# Shaping a minibinder against a heme-binding protein

The target is a heme-binding protein from a Dehalococcoidia bacterium, or possibly one domain of it.

Target sequence: MVGITLLNGMKALEAGFQRARELGIIVAVSVVDARGDLIVSARMDGSLWWWTETSRAKAFASVAYGGMKSGDLMDRSNNPVSQALMHMHQGRIAPQQGAVPLFRGAVLFGAIGTAGGSGAEDEDVSAMAVQSIS

Starting binder: SIDKDFTGLTAKSPDGSTVAAASYEDGKSTVYRFNLETGEVEKFELEMASYLEVNFDGYLVTVDFDKKEITIEDLN

Backbone model:
């Protein structure tokens, strides 16, 4: 089995929400497999409804580019190929800071994305969530 | 937002093989998936979540506690 299990996705969401509480922010967090298919997503009470979609789109961007932090994609998304990819996926790719990929060795297992804080705070939450299941 | 404890959100998959249930109690959001063919039960809990999407092996359960709605979609 190659990919983040639902059990580990649940553990990652719990860790992400705990980190968000430590940072004093309200977020949505999404976990996707290496193909970008949803494993689990949730938003905290008080979050804006579209943060679920934004968190997922950041995670999707991470795996779509082969396992890069979505913040590292911000400078690379203004080229014709990246713009065509975003168009083909109807805006489901958000190359914005806040998602972190999970690798086990050289194998991409998926990614975790967060929306609701600053870009750096969202990435912090996602990084802690990934770390909780590494 | 979630303003009180409640239970009783349930949904059945289109083929009738799977039931999902969801509740909010004591600050905890809980989602269950019951596989009626095997008797297997899966459970997901998260503190103070107002909305969840959980992929139980291709059965995507969506719970919106603000709207008090639950659905199951078969992705297989």
């Amino acid at each position: 089995m190659v990919g983040i299990t639902l059990l580990n996705g649940m553990k990652a969401l719990e860790a992400g929400f705990q980190r968000a509480r430590e940072l004093g922010i309200i977020v949505a967090v999404s976990v996707v497999d290496a193909r970008g298919d949803l494993i689990v997503s949730a938003r905290m009470d008080g979050s804006l409804w579209w943060w679920t979609e934004t968190s997922r789109a950041k995670a999707f961007a991470s795996v779509a580019y082969g396992g890069m932090k979505s913040g590292d994609l911000m400078d690379r998304s203004n080229n014709p190929v990246s713009q065509a990819l975003m168009h083909m996926h109807q805006g489901r790719i958000a190359p914005q800071q806040g998602a972190v990929p999970l690798f086990r060795g050289a194998v991409l297992f998926g990614a975790i994305g967060t929306a609701g804080g600053s870009g750096a705070e969202d990435e912090d939450v996602s990084a802690m969530a990934v770390q909780s299941i590494s | 937002s979630i303003d009180k404890d409640f239970t009783g959100l349930t949904a059945k998959s289109p083929d009738g093989s799977t039931v999902a249930a969801a509740s909010y109690e004591d600050g905890k959001s809980t989602v269950y998936r019951f596989n009626l063919e095997t008797g297997e039960v899966e459970k997901f809990e998260l503190e103070m979540a107002s909305y969840l999407e959980v992929n139980f092996d291709g059965y995507l359960v969506t719970v919106d506690f603000d709207k008090k709605e639950i659905t199951i979609e078969d992705l297989n």

All structures and outcomes here are predictions from models, untested by experiment.

## The binder strand along target Leu38 to Asp45

The first step gives the binder phenylalanine in place of Ile2 and glycine in place of Ala49. Ile2 grazes target Asp45, while Ala49 lies loosely against target Phe17 and Ala42 through Asp45. Computed binding goes down, so the starting design remains the incumbent, the best so far and the base for further swaps. Phe2 finds no lasting partner, and binder Met48 loses its backbone hydrogen bond to target Asp45. Glycine may loosen the loop, though either swap could be responsible.

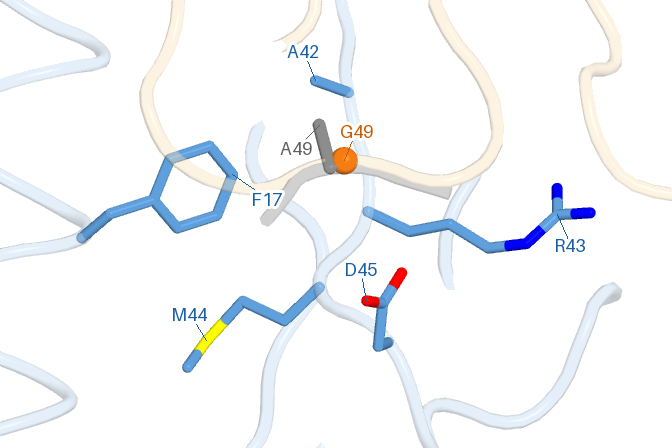
Glycine in place of Ala49 near target Phe17 and Asp45, with the old side chain gray, the new residue orange and the target blue. In every panel, a dashed line is a polar contact in that particular model; the discussion ignores those that don't recur across predictions.

Next come histidine in place of binder Glu45, which brushes target Glu14, and glutamate in place of Ala49, beside target Phe17 and Asp45. Computed binding falls sharply. No reliable pose emerges, so repulsion between the new glutamate and target Asp45 is only a guess.

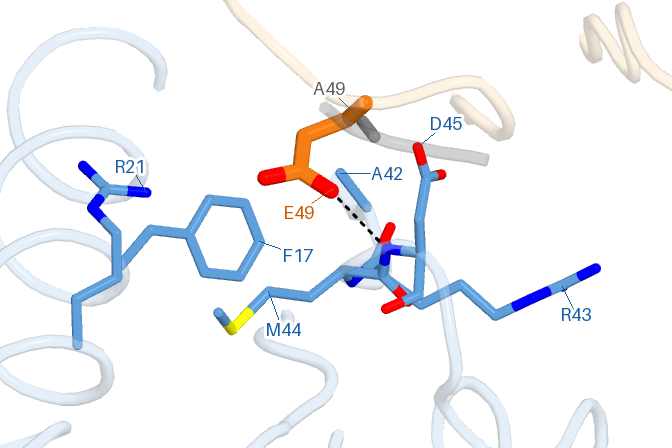
Glutamate in place of Ala49, with target Phe17, Arg21 and Asp45.

Threonine in place of binder Asn55 alters a residue that hydrogen-bonds to the backbones of target Leu38 and Ile39 and rests against the latter. The swap is predicted to destabilize the complex greatly, leaving the binder's placement uncertain. With no dependable contacts to inspect, the cause stays open.

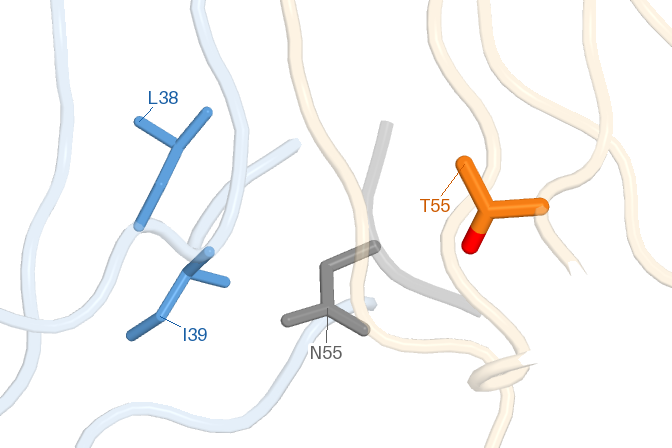
Threonine in place of Asn55, overlaid on the incumbent's pose beside target Leu38 and Ile39.

The binder then takes threonine in place of Glu47, which skims target Phe17, and arginine in place of Tyr51, which lies against target Arg43 and Thr52 and pairs with the Arg43 backbone. Computed binding goes far down. Arg51 keeps the backbone bond but loses target Thr52 and brings its positive charge close to target Arg43, both plausible costs.

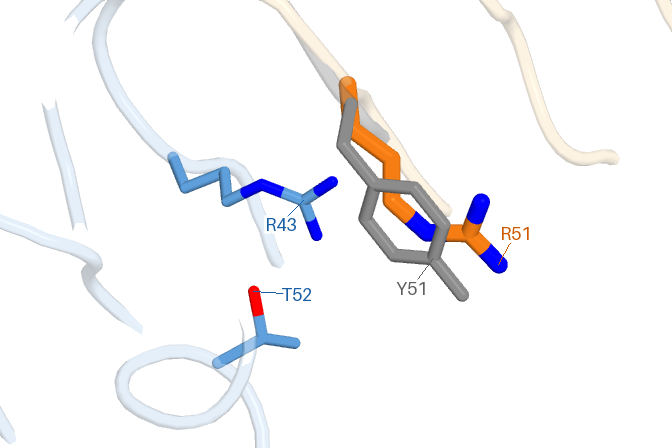
Arginine in place of Tyr51, with target Arg43 and Thr52.

Another step combines leucine in place of that same Tyr51 with phenylalanine in place of binder Leu52, which touches target Ala42. A large destabilization is predicted. Leu51 now meets target Met10, while Phe52 contacts target Thr52 and bonds to the backbone of target Ser41, formerly the partner of binder Glu53. The strand appears to have slipped by a residue, redirecting its side chains.

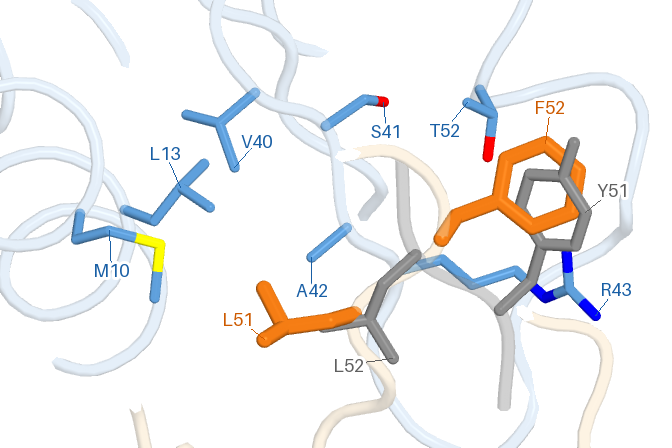
Leucine in place of Tyr51 and phenylalanine in place of Leu52 near target Met10, Ser41 and Thr52, with the old binder overlaid on the new pose.

Arginine in place of Ser1 changes the binder's tip, which only grazes target Asp45. Computed binding is essentially unchanged, and the incumbent stays. Arg1 makes no consistent contact, suggesting that this position contributes little.

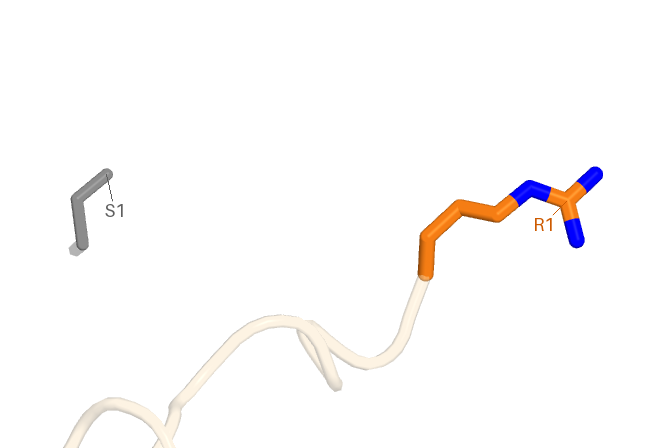
Arginine in place of Ser1, with the old binder overlaid on the new pose and no target residue nearby.

Glutamate in place of that Ser1 arrives with glycine in place of Asn55, the binder's link to target Leu38 and Ile39. The pair is predicted to destabilize the complex severely, and no trustworthy pose results. Glycine's flexibility may fray the strand, though its effect is not isolated.

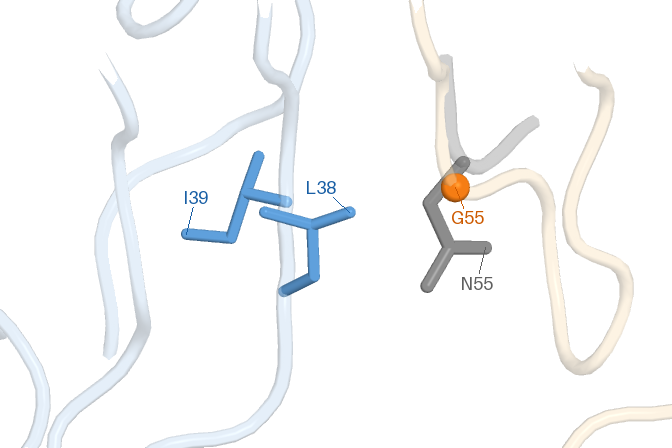
Glycine in place of Asn55, with target Leu38 and Ile39.

Tryptophan in place of binder Ala49 puts a large ring where a methyl group lightly met target Phe17 and Ala42 through Asp45. Computed binding drops steeply. The ring presses against target Phe17, Ala42, Arg43 and Met44, and binder Lys4 gains a salt bridge to target Asp45. Yet binder Met48 loses its backbone bond to that aspartate, as it did in the Gly49 variant. The loop's shape probably matters more than added contact.

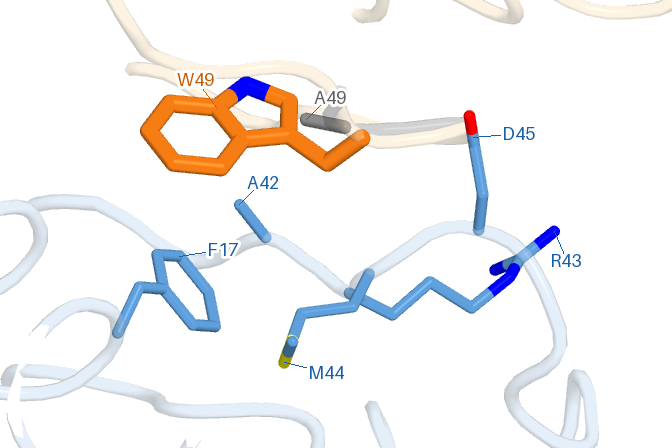
Tryptophan in place of Ala49, with target Phe17 and Ala42 through Asp45.

The following step puts glutamine in place of binder Glu45, at the fringe of target Glu14, and leucine in place of binder Glu53, which leans on target Leu38 and pairs with the backbone of target Ser41. Computed binding goes down a long way. The binder cannot be placed reliably, so contacts offer no explanation.

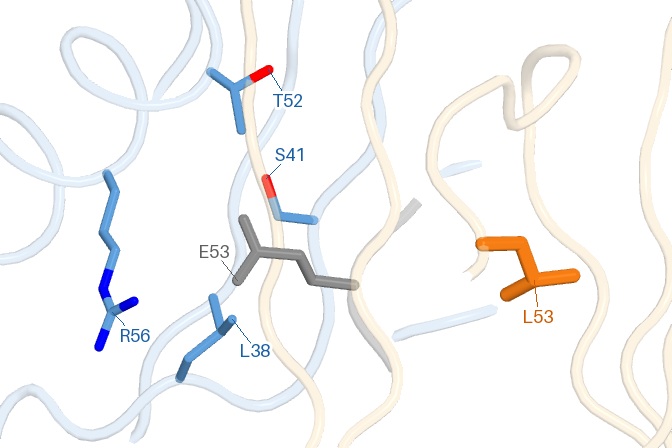
Leucine in place of Glu53, overlaid on the incumbent's pose near target Leu38, Ser41 and Arg56.

## The flanks near target Leu38, Asp45 and Phe17

Arginine in place of binder Leu60 changes a residue on the next strand that just reaches target Leu38. Computed binding goes up, and this design becomes the incumbent. Binder Ser50 gains a hydrogen bond to the backbone of target Met44, and binder Val54 meets target Val40. Arg60 itself sits near target Arg56, a like charge, so the benefit may come indirectly from how the interface settles.

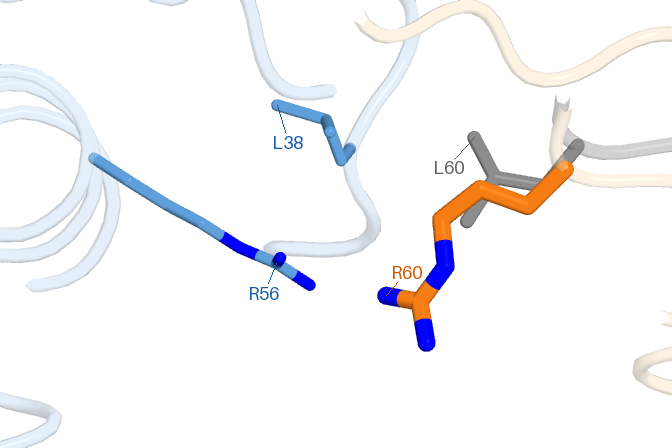
Arginine in place of Leu60, with target Leu38 and Arg56.

The binder next receives glycine in place of Met48, which touches target Asp45 and bonds to its backbone, and glutamate in place of Asp66, whose negative charge lies near the same aspartate. Together they are predicted to stabilize the complex, and both join Arg60 in the incumbent. The backbone bond and the charge pairing persist, while binder Ile2 loses a bond to target Asp45 and binder Val54 leaves target Val40. These contacts do not explain the gain. Glycine might ease a tight turn, but neither swap is tested alone.

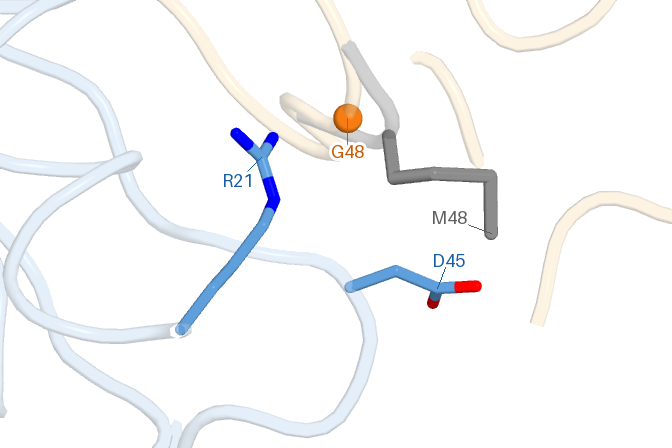
Glycine in place of Met48, with target Arg21 and Asp45.

Methionine in place of binder Leu46 is paired with valine in place of binder Arg60. Leu46 sits against target Leu13, Glu14 and Phe17, and Arg60 by now rests on target Leu38. Computed binding falls heavily. Met46 trades target Glu14 for Ala42, Val60 scarcely reaches target Leu38, and binder Ser50 loses its bonds to the backbones of target Arg43 and Met44. Either swap might disturb the strand's seating.

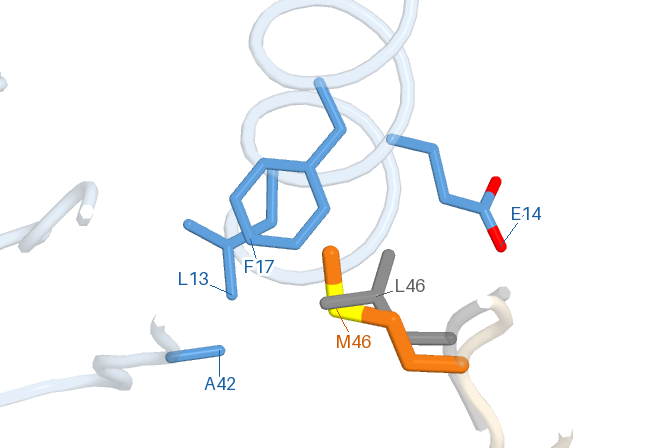
Methionine in place of Leu46, with target Leu13, Glu14, Phe17 and Ala42.

## The side chains facing target Thr52, Leu6 and their surroundings

Methionine in place of binder Tyr51 exchanges the ring lying on target Arg43 and Thr52 for a flexible chain. This is predicted to destabilize the complex. Met51 retains both packing and backbone pairing with target Arg43 but misses Thr52, suggesting that tyrosine's value lies in spanning the two.

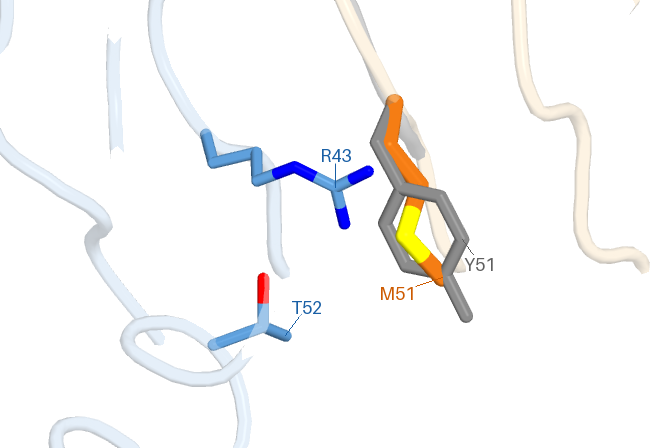
Methionine in place of Tyr51, with target Arg43 and Thr52.

Methionine in place of Tyr51 appears again, now with leucine in place of binder Phe44, which covers target Leu6, Met10 and Val40. Relative to the incumbent, computed binding goes down. Target Thr52 is again lost, and the smaller Leu44 no longer reaches target Val40. Thinner packing is the likely cost, though the leucine's share is unknown.

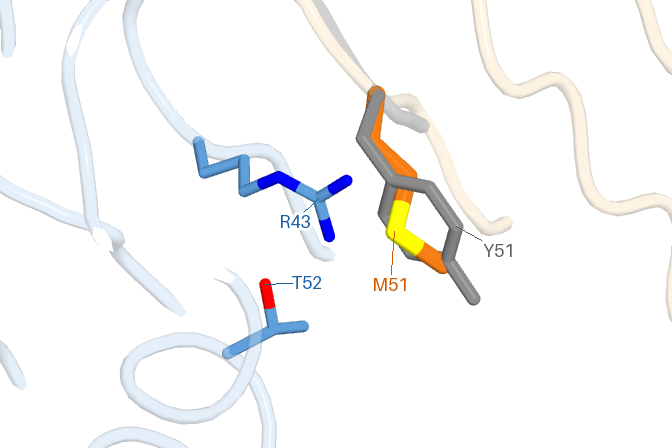
Methionine in place of Tyr51 in the double swap, with target Arg43 and Thr52.

Alanine in place of binder Val54 trims a side chain that contacts target Leu6. A large drop in computed binding follows. Ala54 touches target Val40 instead, binder Phe44 loses that residue, and binder Ser50 shifts its hydrogen bonds from target Arg43 and Met44 toward Asp45. A small loss of nonpolar bulk seems to unsettle distant parts of the strand.

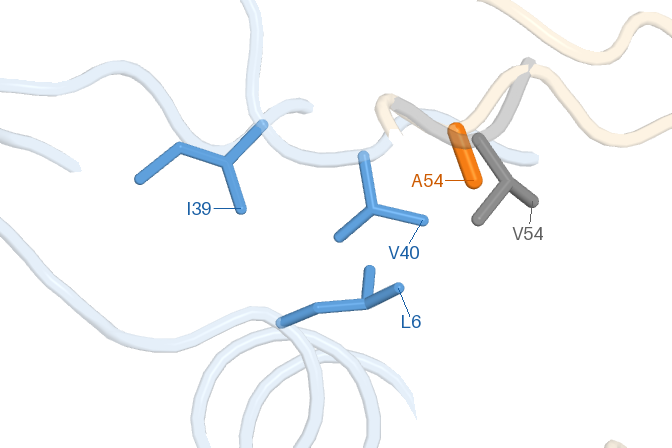
Alanine in place of Val54, with target Leu6, Ile39 and Val40.

The same alanine in place of Val54 then accompanies threonine in place of binder Asn55, the partner of target Leu38 and Ile39. Computed binding goes down against the incumbent, though less than with alanine alone. Ala54 stays on target Leu6 and Thr55 reproduces asparagine's contacts, but binder Phe44 loses target Val40 and binder Asp64 loses a salt bridge to target Arg43, which may account for the decline. Threonine alone was very costly in the starting design, so these effects apparently depend on their surroundings.

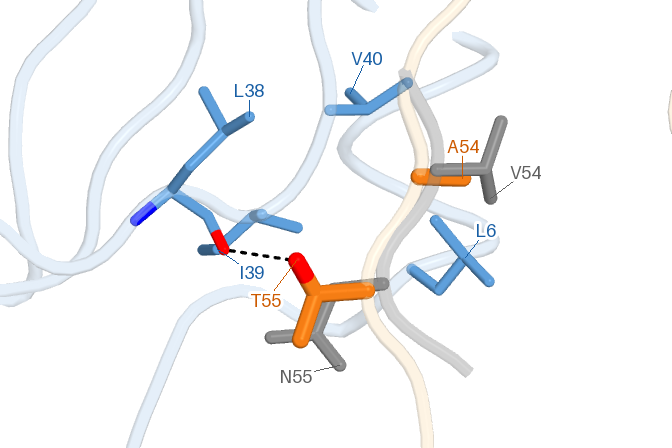
Alanine in place of Val54 and threonine in place of Asn55, with target Leu6, Leu38, Ile39 and Val40.

Aspartate in place of Tyr51 and asparagine in place of Val54 change the binder's contacts with target Arg43, Thr52 and Leu6. The prediction is a strongly destabilized complex with no dependable pose. Short polar side chains probably cannot supply the packing of a ring and a valine, and both are poor strand formers.

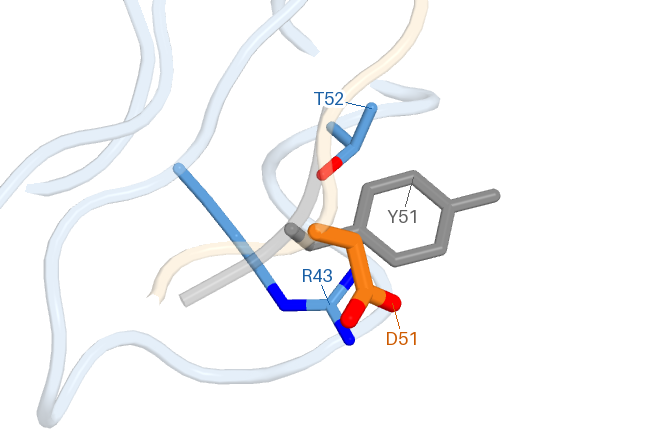
Aspartate in place of Tyr51, overlaid on the incumbent's pose beside target Arg43 and Thr52.

Lysine in place of binder Leu46, which faces target Leu13, Glu14 and Phe17, comes with asparagine in place of binder Glu53, the partner of target Leu38 and Ser41. Computed binding plunges, and the arrangement becomes uncertain. A charge on a largely nonpolar patch is a plausible cause, but the two swaps cannot be separated.

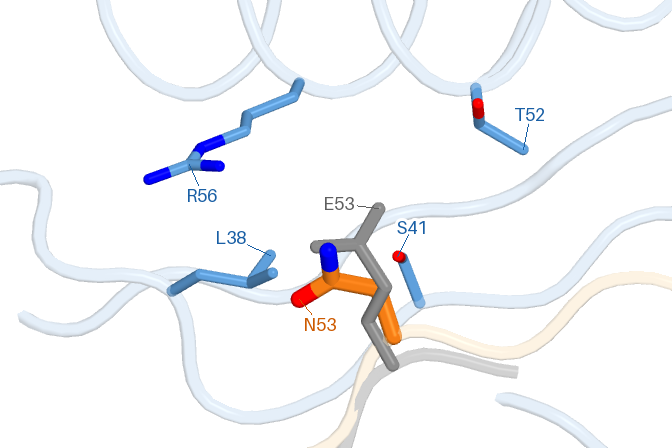
Asparagine in place of Glu53, with target Leu38, Ser41, Thr52 and Arg56.

## The whole interface

The best design by prediction carries glycine in place of Met48, arginine in place of Leu60 and glutamate in place of Asp66. Its computed binding exceeds that of the start, and its interface is modelled with confidence.

Final binder: SIDKDFTGLTAKSPDGSTVAAASYEDGKSTVYRFNLETGEVEKFELEGASYLEVNFDGYRVTVDFEKKEITIEDLN

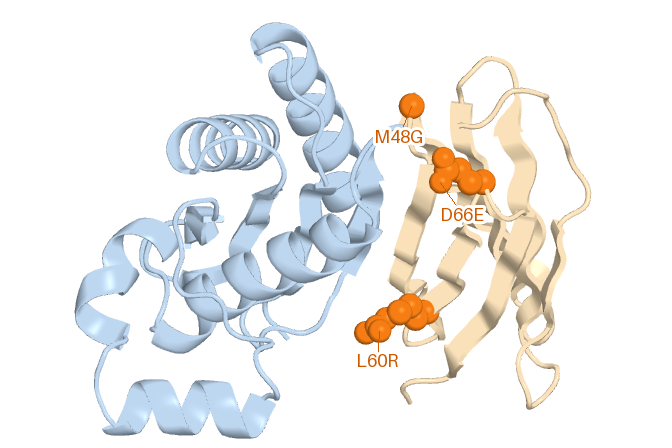
The final complex, with the target pale blue, the binder pale orange and the side chains that differ from the start as orange spheres.

The predictions favor a binder strand, Ser50 to Asn55, whose backbone pairs with target Ile39, Ser41 and Arg43, preceded by a loop bonded to target Asp45. Nonpolar binder side chains support it: Phe44 on target Leu6, Met10 and Val40, Leu46 on target Leu13 and Phe17, Leu52 on target Ala42, and Val54 and Phe56 on target Leu6.

Single swaps in the binder give the clearest preferences: a small alanine at 49, a tyrosine ring at 51, valine's bulk at 54, asparagine at 55 and a long arginine at 60. Binder Gly48 and Glu66 are favored as a pair, while the case for keeping Phe44, Leu46, Leu52 and Glu53 rests on combined swaps. The predictions argue against crowding position 49, trimming or charging the packing residues, and accepting extra side-chain contact at the expense of backbone pairing.